# A nanobody against a bacterial DUF1858 protein

A loop tryptophan, flanked by acidic residues and arginines on nearby helices, is the landmark of this site on a bacterial DUF1858 domain-containing protein. The binder is a nanobody (VHH). All structures and changes in binding described here are computational predictions, unconfirmed by measurement.

Target sequence: MITRDMEIEDLAQDYPKAIGLLMKKGIVCIQCGTPIWGTLEDVARRKGVEDVDTLVAELNEALSEEN

Starting nanobody: QVQLVESGGGLVQAGDSLRVSCAGSGFTFSDYYMGWFRQAPGKEREFVASINAGGKPYYADSVRGRFTISRDNAESMMYLQMNSLKPEDTAVYYCAADNVRRDYDSGYESDVYWGQGTQVTVSS

A model of the two together, with the target as the first chain:
Amino acid sequence: MITRDMEIEDLAQDYPKAIGLLMKKGIVCIQCGTPIWGTLEDVARRKGVEDVDTLVAELNEALSEEN
Amino acid sequence: QVQLVESGGGLVQAGDSLRVSCAGSGFTFSDYYMGWFRQAPGKEREFVASINAGGKPYYADSVRGRFTISRDNAESMMYLQMNSLKPEDTAVYYCAADNVRRDYDSGYESDVYWGQGTQVTVSS
Repeated sequence: MITRDMEIEDLAQDYPKAIGLLMKKGIVCIQCGTPIWGTLEDVARRKGVEDVDTLVAELNEALSEEN
Repeated sequence: QVQLVESGGGLVQAGDSLRVSCAGSGFTFSDYYMGWFRQAPGKEREFVASINAGGKPYYADSVRGRFTISRDNAESMMYLQMNSLKPEDTAVYYCAADNVRRDYDSGYESDVYWGQGTQVTVSS
């Protein structure tokens, strides 16, 4: 289960589907030659996300689909 | 006045080990995410390894099991131990630091600080 204080680098290792969604939302950029450091909340707020609770819920819902 | 200075690069042969170091000044070392990136000629800069403020390391798949990142907050040093070096590891190695603790209302910008790089060359 993803939480707002989880490190983005842990998300990338443990939840590849979630990191993929974050890339599509423009919140992280893997392989841009720049760091992806910070917690989910830190990085999301830096990218202008004000409702972090809704983002976390969306990511967890996506993880619970199907398989 | 954040400063990062890399050292320890050099010319080695495939299979050798090499340790590069990053000396930091002008900041509280323990508050920063830190890591190593590398850039080979004609290629884009790529992630190598990082170590968060709590000391947990992360590695690119291409170096996992061969490289070890560490930090010494008391000495303001970060290290990258590179074992079993391959010619494809040839690059300029940069240390980077970022303080992601920020105050969104104060207009904080997350600018990554970079060193000038140290050349590592691995010949076969």

Numbering is sequential along each chain rather than following an antibody scheme. At the start, the target's Trp37 lies against the binder's Tyr33, Phe37, Ser50, Ala96, Asp98 and Val100. CDR2 faces the target's Glu9, Asp10 and Gln13, while CDR3 reaches its Asp42, Arg45 and Arg46. Each round mutates the parent, meaning the best design so far.

## Round 1: A97P/D98Q

With A97P/D98Q in CDR3, the modelled interface deteriorates sharply. The parent's Ala97 grazes the target's Trp37 and its Asp98 rests against that ring, but the variant cannot be placed reliably. Proline restricts the backbone and glutamine removes a charge; either or both could be responsible.

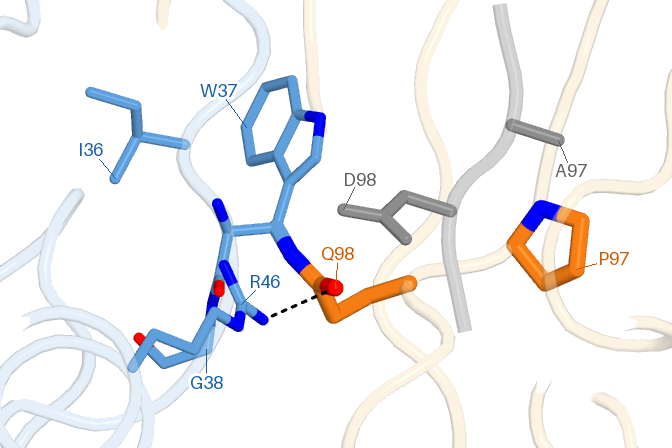
A97P/D98Q near the target's Trp37 and Arg46, with old side chains gray, new ones orange and target residues blue. In every panel, a dashed line is a polar contact in that particular model; the text counts only contacts that most of the models share.

## Round 2: D98E/S110R

D98E/S110R, also in CDR3, makes the nanobody far less likely to bind, by the model. No reliable pose emerges. The parent's Ser110 touches the target's Arg46, so an arginine there might be repelled, but the longer acid at 98 could equally be the cause.

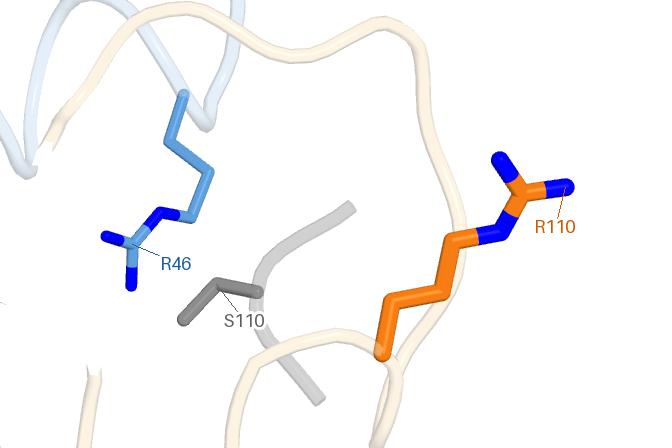
S110R beside the target's Arg46, with the variant overlaid on the parent's pose.

## Round 3: M34V/E109Y

M34V in CDR1 and E109Y in CDR3 together improve the modelled interface. The binder's Val34, like the methionine before it, only brushes the target's Trp37. Its Glu109 has no lasting contact, whereas Tyr109 lies against the target's Arg46. Aromatic rings pair well with arginine, a plausible explanation, although the mutations are not tested separately. Both are carried forward.

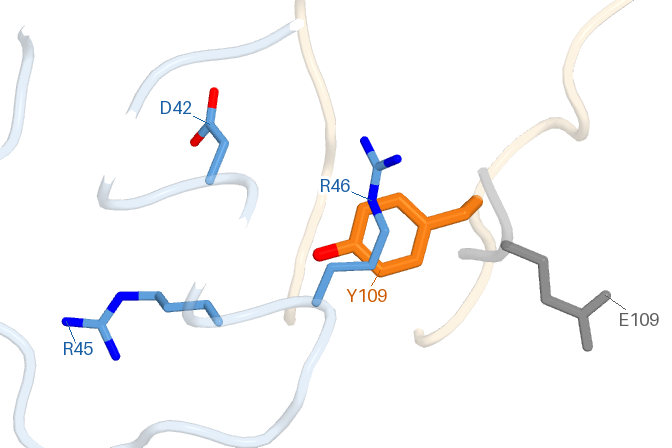
E109Y near the target's Asp42, Arg45 and Arg46.

## Round 4: V100P

After V100P in CDR3, the model rates binding as far more likely. In the current parent, Val100 only skims the target's Asp42. Pro100 nestles against the target's Trp37, Gly38, Asp42 and Arg46. Its ring limits backbone motion and may hold CDR3 in a shape that fits this surface. This variant becomes the parent.

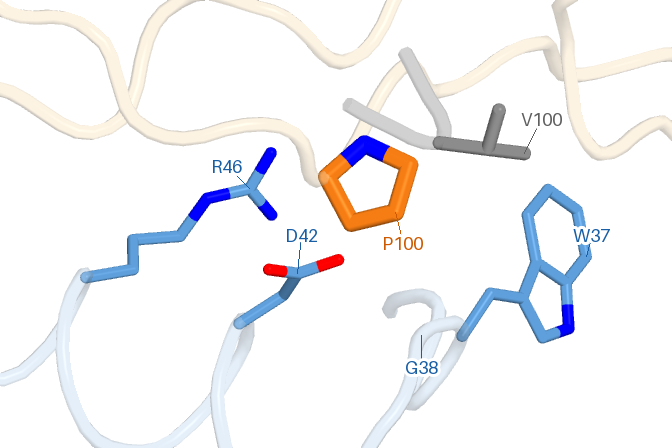
V100P by the target's Trp37, Gly38, Asp42 and Arg46, with the old binder overlaid on the new pose.

## Round 5: S50D

S50D in CDR2 causes a large deterioration of the modelled interface. The binder's Ser50 hydrogen-bonds to the target's Glu9 and touches Trp37. Asp50 keeps the tryptophan contact and adds a hydrogen bond to it, but puts a negative charge beside Glu9. Losing the small hydroxyl partner of Glu9 is the likely cost, compounded by repulsion.

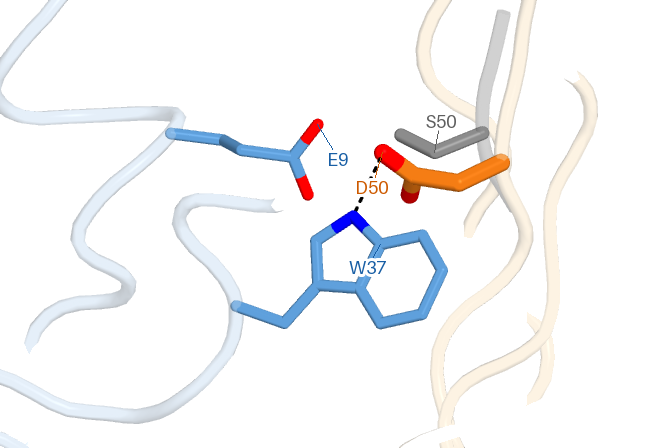
S50D beside the target's Glu9 and Trp37.

## Round 6: Y33W

Y33W in CDR1 leaves the design much less likely to bind, by the model. The binder's Tyr33 hydrogen-bonds to the target's Glu7 and sits against Glu7, Trp37 and Gly38. With tryptophan, the model finds no dependable placement. The larger ring lacks the hydroxyl and may not fit the same space.

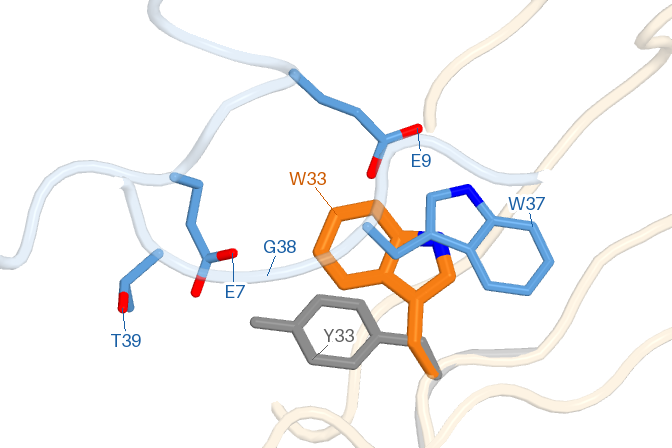
Y33W near the target's Glu7, Trp37 and Gly38, with the variant overlaid on the parent's pose.

## Round 7: A53T

The modelled interface improves with A53T in CDR2. Neither alanine nor threonine makes steady contact with the target here, so the contacts do not explain the gain. The mutation is kept, joining M34V, V100P and E109Y in the parent.

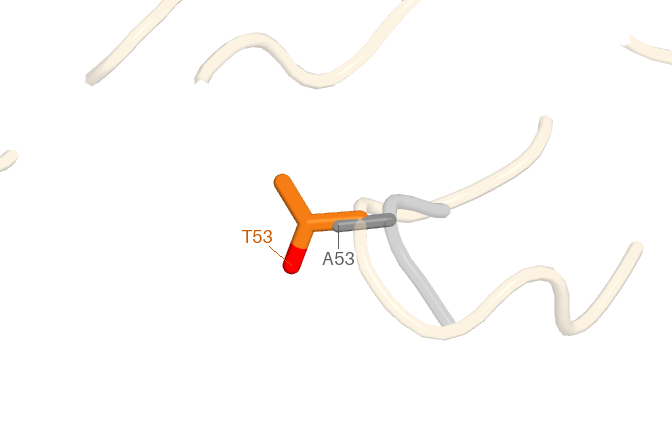
A53T, with no target residue close enough to be drawn.

## Round 8: A97G

A97G in CDR3 makes the modelled interface deteriorate markedly. Both residues merely graze the target's Trp37, but contacts shift elsewhere. The binder's Pro100 leaves the target's Gly38 and Val43, and its Tyr109 loses a hydrogen bond to the target's Arg45 backbone. The binder's Arg101 gains a salt bridge with Asp42, while its Arg102 approaches the like-charged Arg46. Alanine may be just the size needed to support the loop's shape.

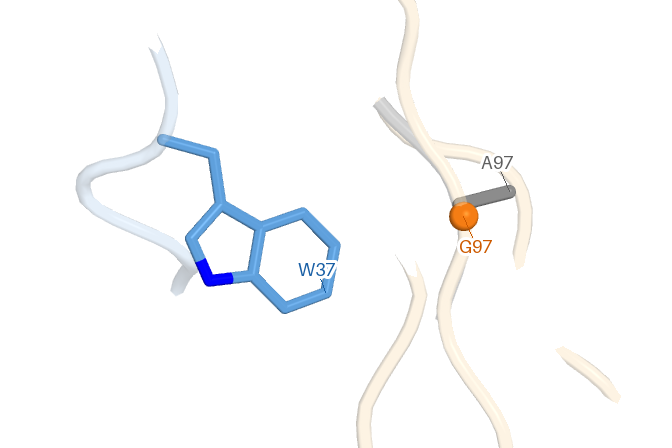
A97G near the target's Trp37.

## Round 9: D98E

With D98E alone, predicted binding becomes far less likely. In this parent, Asp98 touches the target's Trp37 and also forms a salt bridge with Arg46. Glu98 preserves both interactions, but the binder's Pro100 loses the target's Asp42 and Val43, while its Tyr104 moves against the target's Asp42 and Arg45. The extra methylene appears to displace the loop, so a conserved charge need not mean a conserved fit.

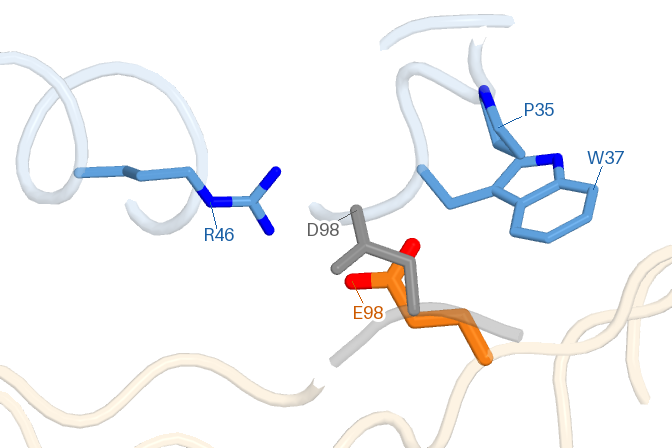
D98E beside the target's Pro35, Trp37 and Arg46.

## Round 10: N52K

N52K in CDR2 brings a steep deterioration in the modelled interface. The binder's Asn52 hardly reaches the target's Glu7, whereas Lys52 lies along it and forms a salt bridge with Asp10. The binder's Arg101 also pairs with Asp42. However, its Tyr109 loses hold of the target's Arg45 backbone and Arg46, which may outweigh the new charge pairs.

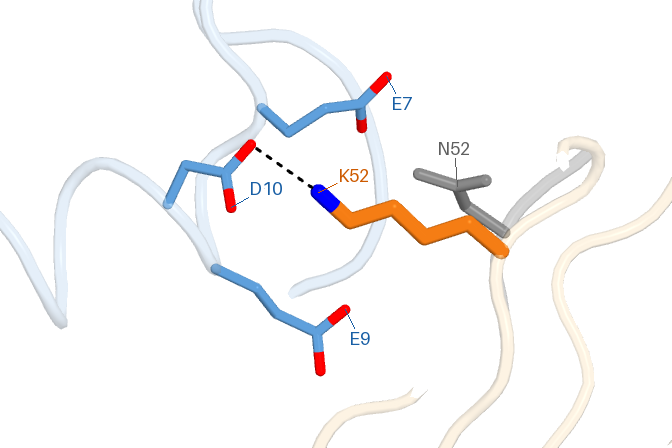
N52K beside the target's Glu7, Glu9 and Asp10.

## Round 11: D98G

D98G makes the nanobody less likely to bind, by the model. Glycine gives up the salt bridge to the target's Arg46 and only brushes Trp37. The binder's Phe37 and Ala96 also lose that tryptophan, while its Pro100 shifts from Asp42 toward it. Aspartate thus seems to supply both a charge and the right length to organize its neighbors.

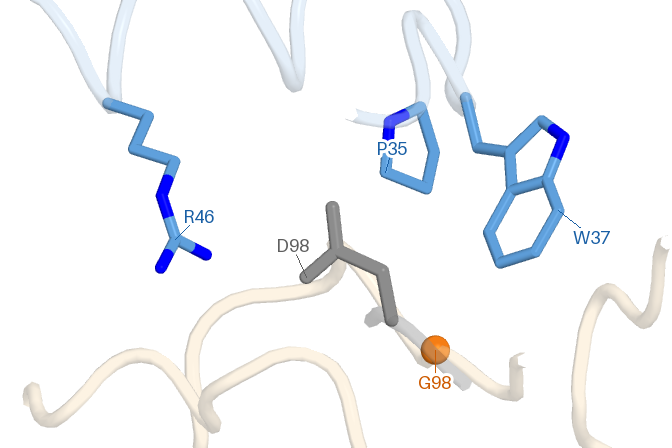
D98G near the target's Pro35, Trp37 and Arg46.

## Round 12: Y58V

Under Y58V in CDR2, the modelled interface deteriorates greatly. The binder's Tyr58 spans the target's Glu9, Asp10 and Gln13 and hydrogen-bonds to Asp10. Val58 reaches only Glu9, and the binder's Tyr109 loses its bond to the target's Arg45 backbone. Valine probably lacks the reach and polar tip that this helix favors.

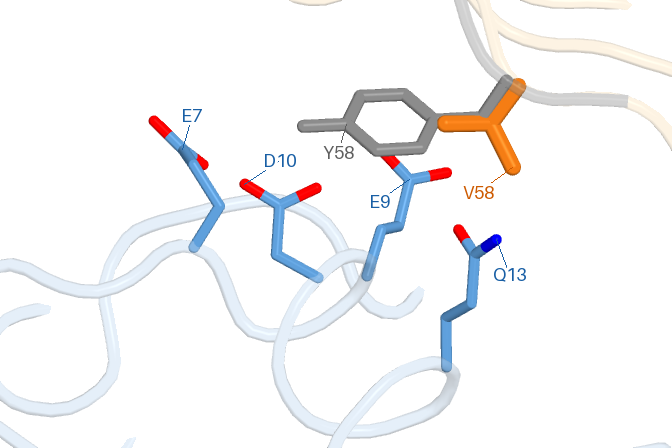
Y58V beside the target's Glu9, Asp10 and Gln13.

## Round 13: D98G/Y109I

Combining D98G and Y109I in CDR3 makes binding far less likely in the model. The binder's Gly98 again gives up the salt bridge, and its Pro100 slips off the target's Asp42 and Val43. Unlike tyrosine, Ile109 makes no hydrogen bond to the target's Arg45 backbone and scarcely meets Arg46. The drop exceeds that of D98G alone, suggesting that Tyr109 contributes in its own right.

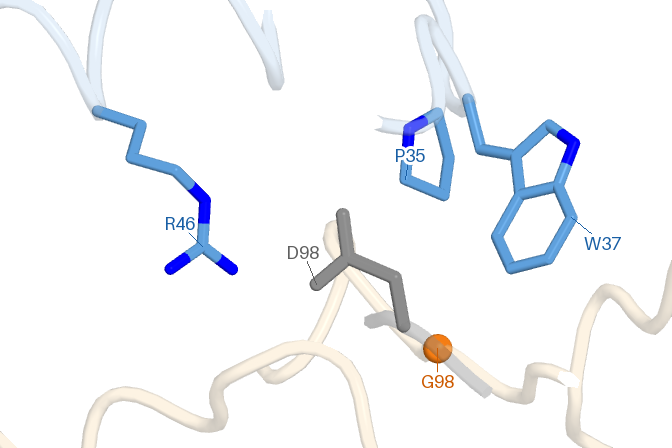
D98G from the double mutant, near the target's Pro35, Trp37 and Arg46.

## Round 14: A97W

A97W in CDR3 produces a large deterioration of the modelled interface. Alanine's light touch on the target's Trp37 disappears, and the new ring finds no steady target contact. The binder's Arg101 gains a salt bridge with Asp42. These contacts explain little, but since glycine also fares poorly, the loop may need a side chain of alanine's size.

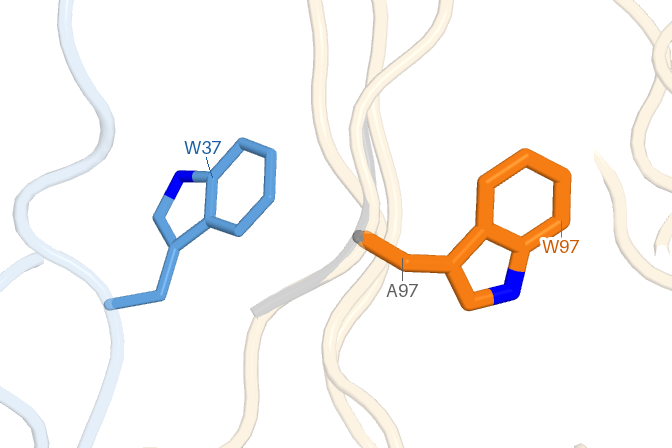
A97W near the target's Trp37.

## Round 15: S50H

The S50H variant is much less likely to bind, by the model. The binder's His50 touches the target's Glu9 and Trp37 and hydrogen-bonds to Trp37, but serine's bond to Glu9 is gone. The binder's Pro100 also loses Val43, and its Tyr109 loses the bond to the target's Arg45 backbone. As with aspartate, a larger residue bonding to the tryptophan seems a poor exchange.

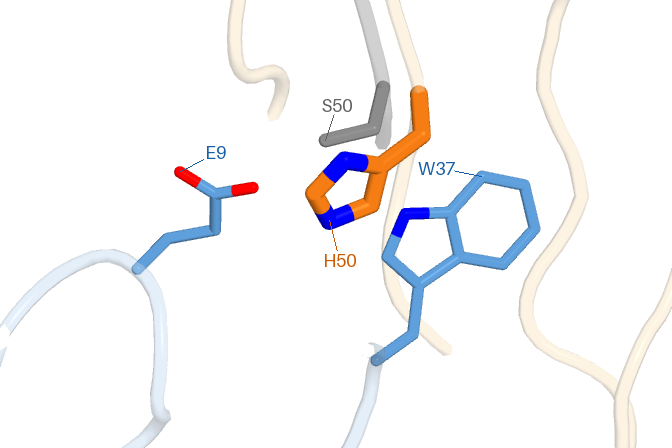
S50H beside the target's Glu9 and Trp37.

## Round 16: P100V

P100V restores the original CDR3 residue, and the modelled interface deteriorates substantially. The parent's Pro100 now sits against the target's Gly38, Asp42 and Val43. Valine keeps Gly38 and Asp42 but trades Val43 for Trp37. A large effect from so modest a contact change fits the idea that proline works by shaping the loop.

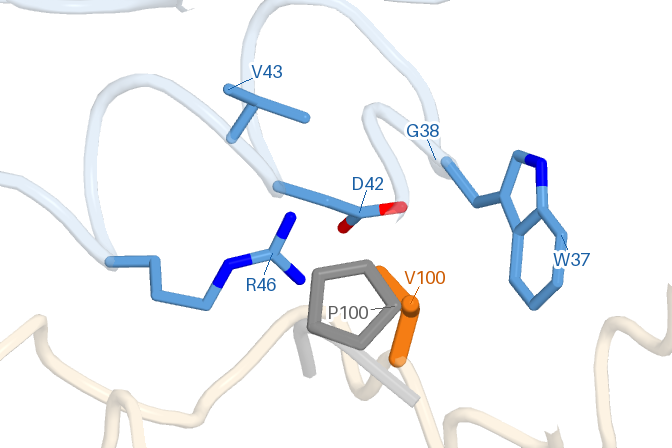
P100V among the target's Trp37, Gly38, Asp42, Val43 and Arg46.

## The final design

The best design overall is the round 7 variant, M34V/A53T/V100P/E109Y. Its interface is predicted with confidence, and the model rates it far more likely to bind than the starting nanobody.

Final nanobody: QVQLVESGGGLVQAGDSLRVSCAGSGFTFSDYYVGWFRQAPGKEREFVASINTGGKPYYADSVRGRFTISRDNAESMMYLQMNSLKPEDTAVYYCAADNPRRDYDSGYYSDVYWGQGTQVTVSS

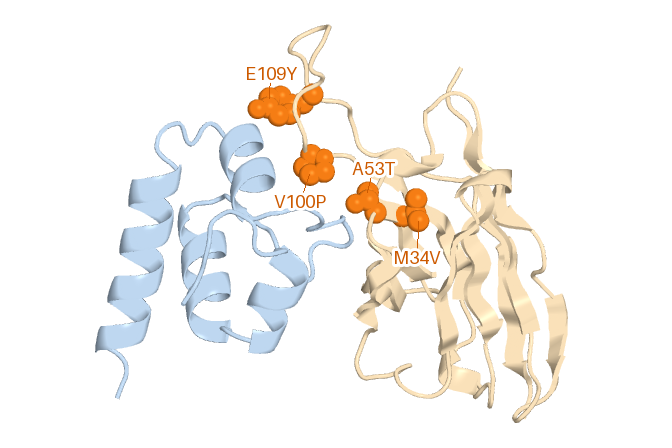
The final complex, with the target pale blue, the binder pale orange and the side chains that differ from the start as orange spheres.

## What this target wants from a binder

The predictions favor a close fit around the target's Trp37, provided by the binder's Tyr33, Phe37, Ser50, Ala96 and Asp98. The neighboring Pro35 is covered by the binder's Phe37, Val112 and Trp114.

At the acidic patch, they favor hydroxyl-bearing side chains of the right reach: the binder's Tyr33 for the target's Glu7, Ser50 for Glu9 and Tyr58 for Asp10, which also pairs with the binder's Lys56.

In CDR3, they favor a small alanine at 97, a short acid at 98 facing the target's Arg46, and a rigid proline at 100 against its Gly38, Asp42 and Val43. Tyrosine suits 109, where it meets the target's Arg46 and Arg45 backbone. Threonine at the binder's position 53 helps for reasons the contacts do not reveal.

The model disfavors extra bulk at binder positions 33, 50 and 97, an acid beside the target's Glu9, glycine at 97 or 98, glutamate at 98 and valine at 58. A new salt bridge, as with Lys52, is no predicted advantage when CDR3 loses its contacts along the way.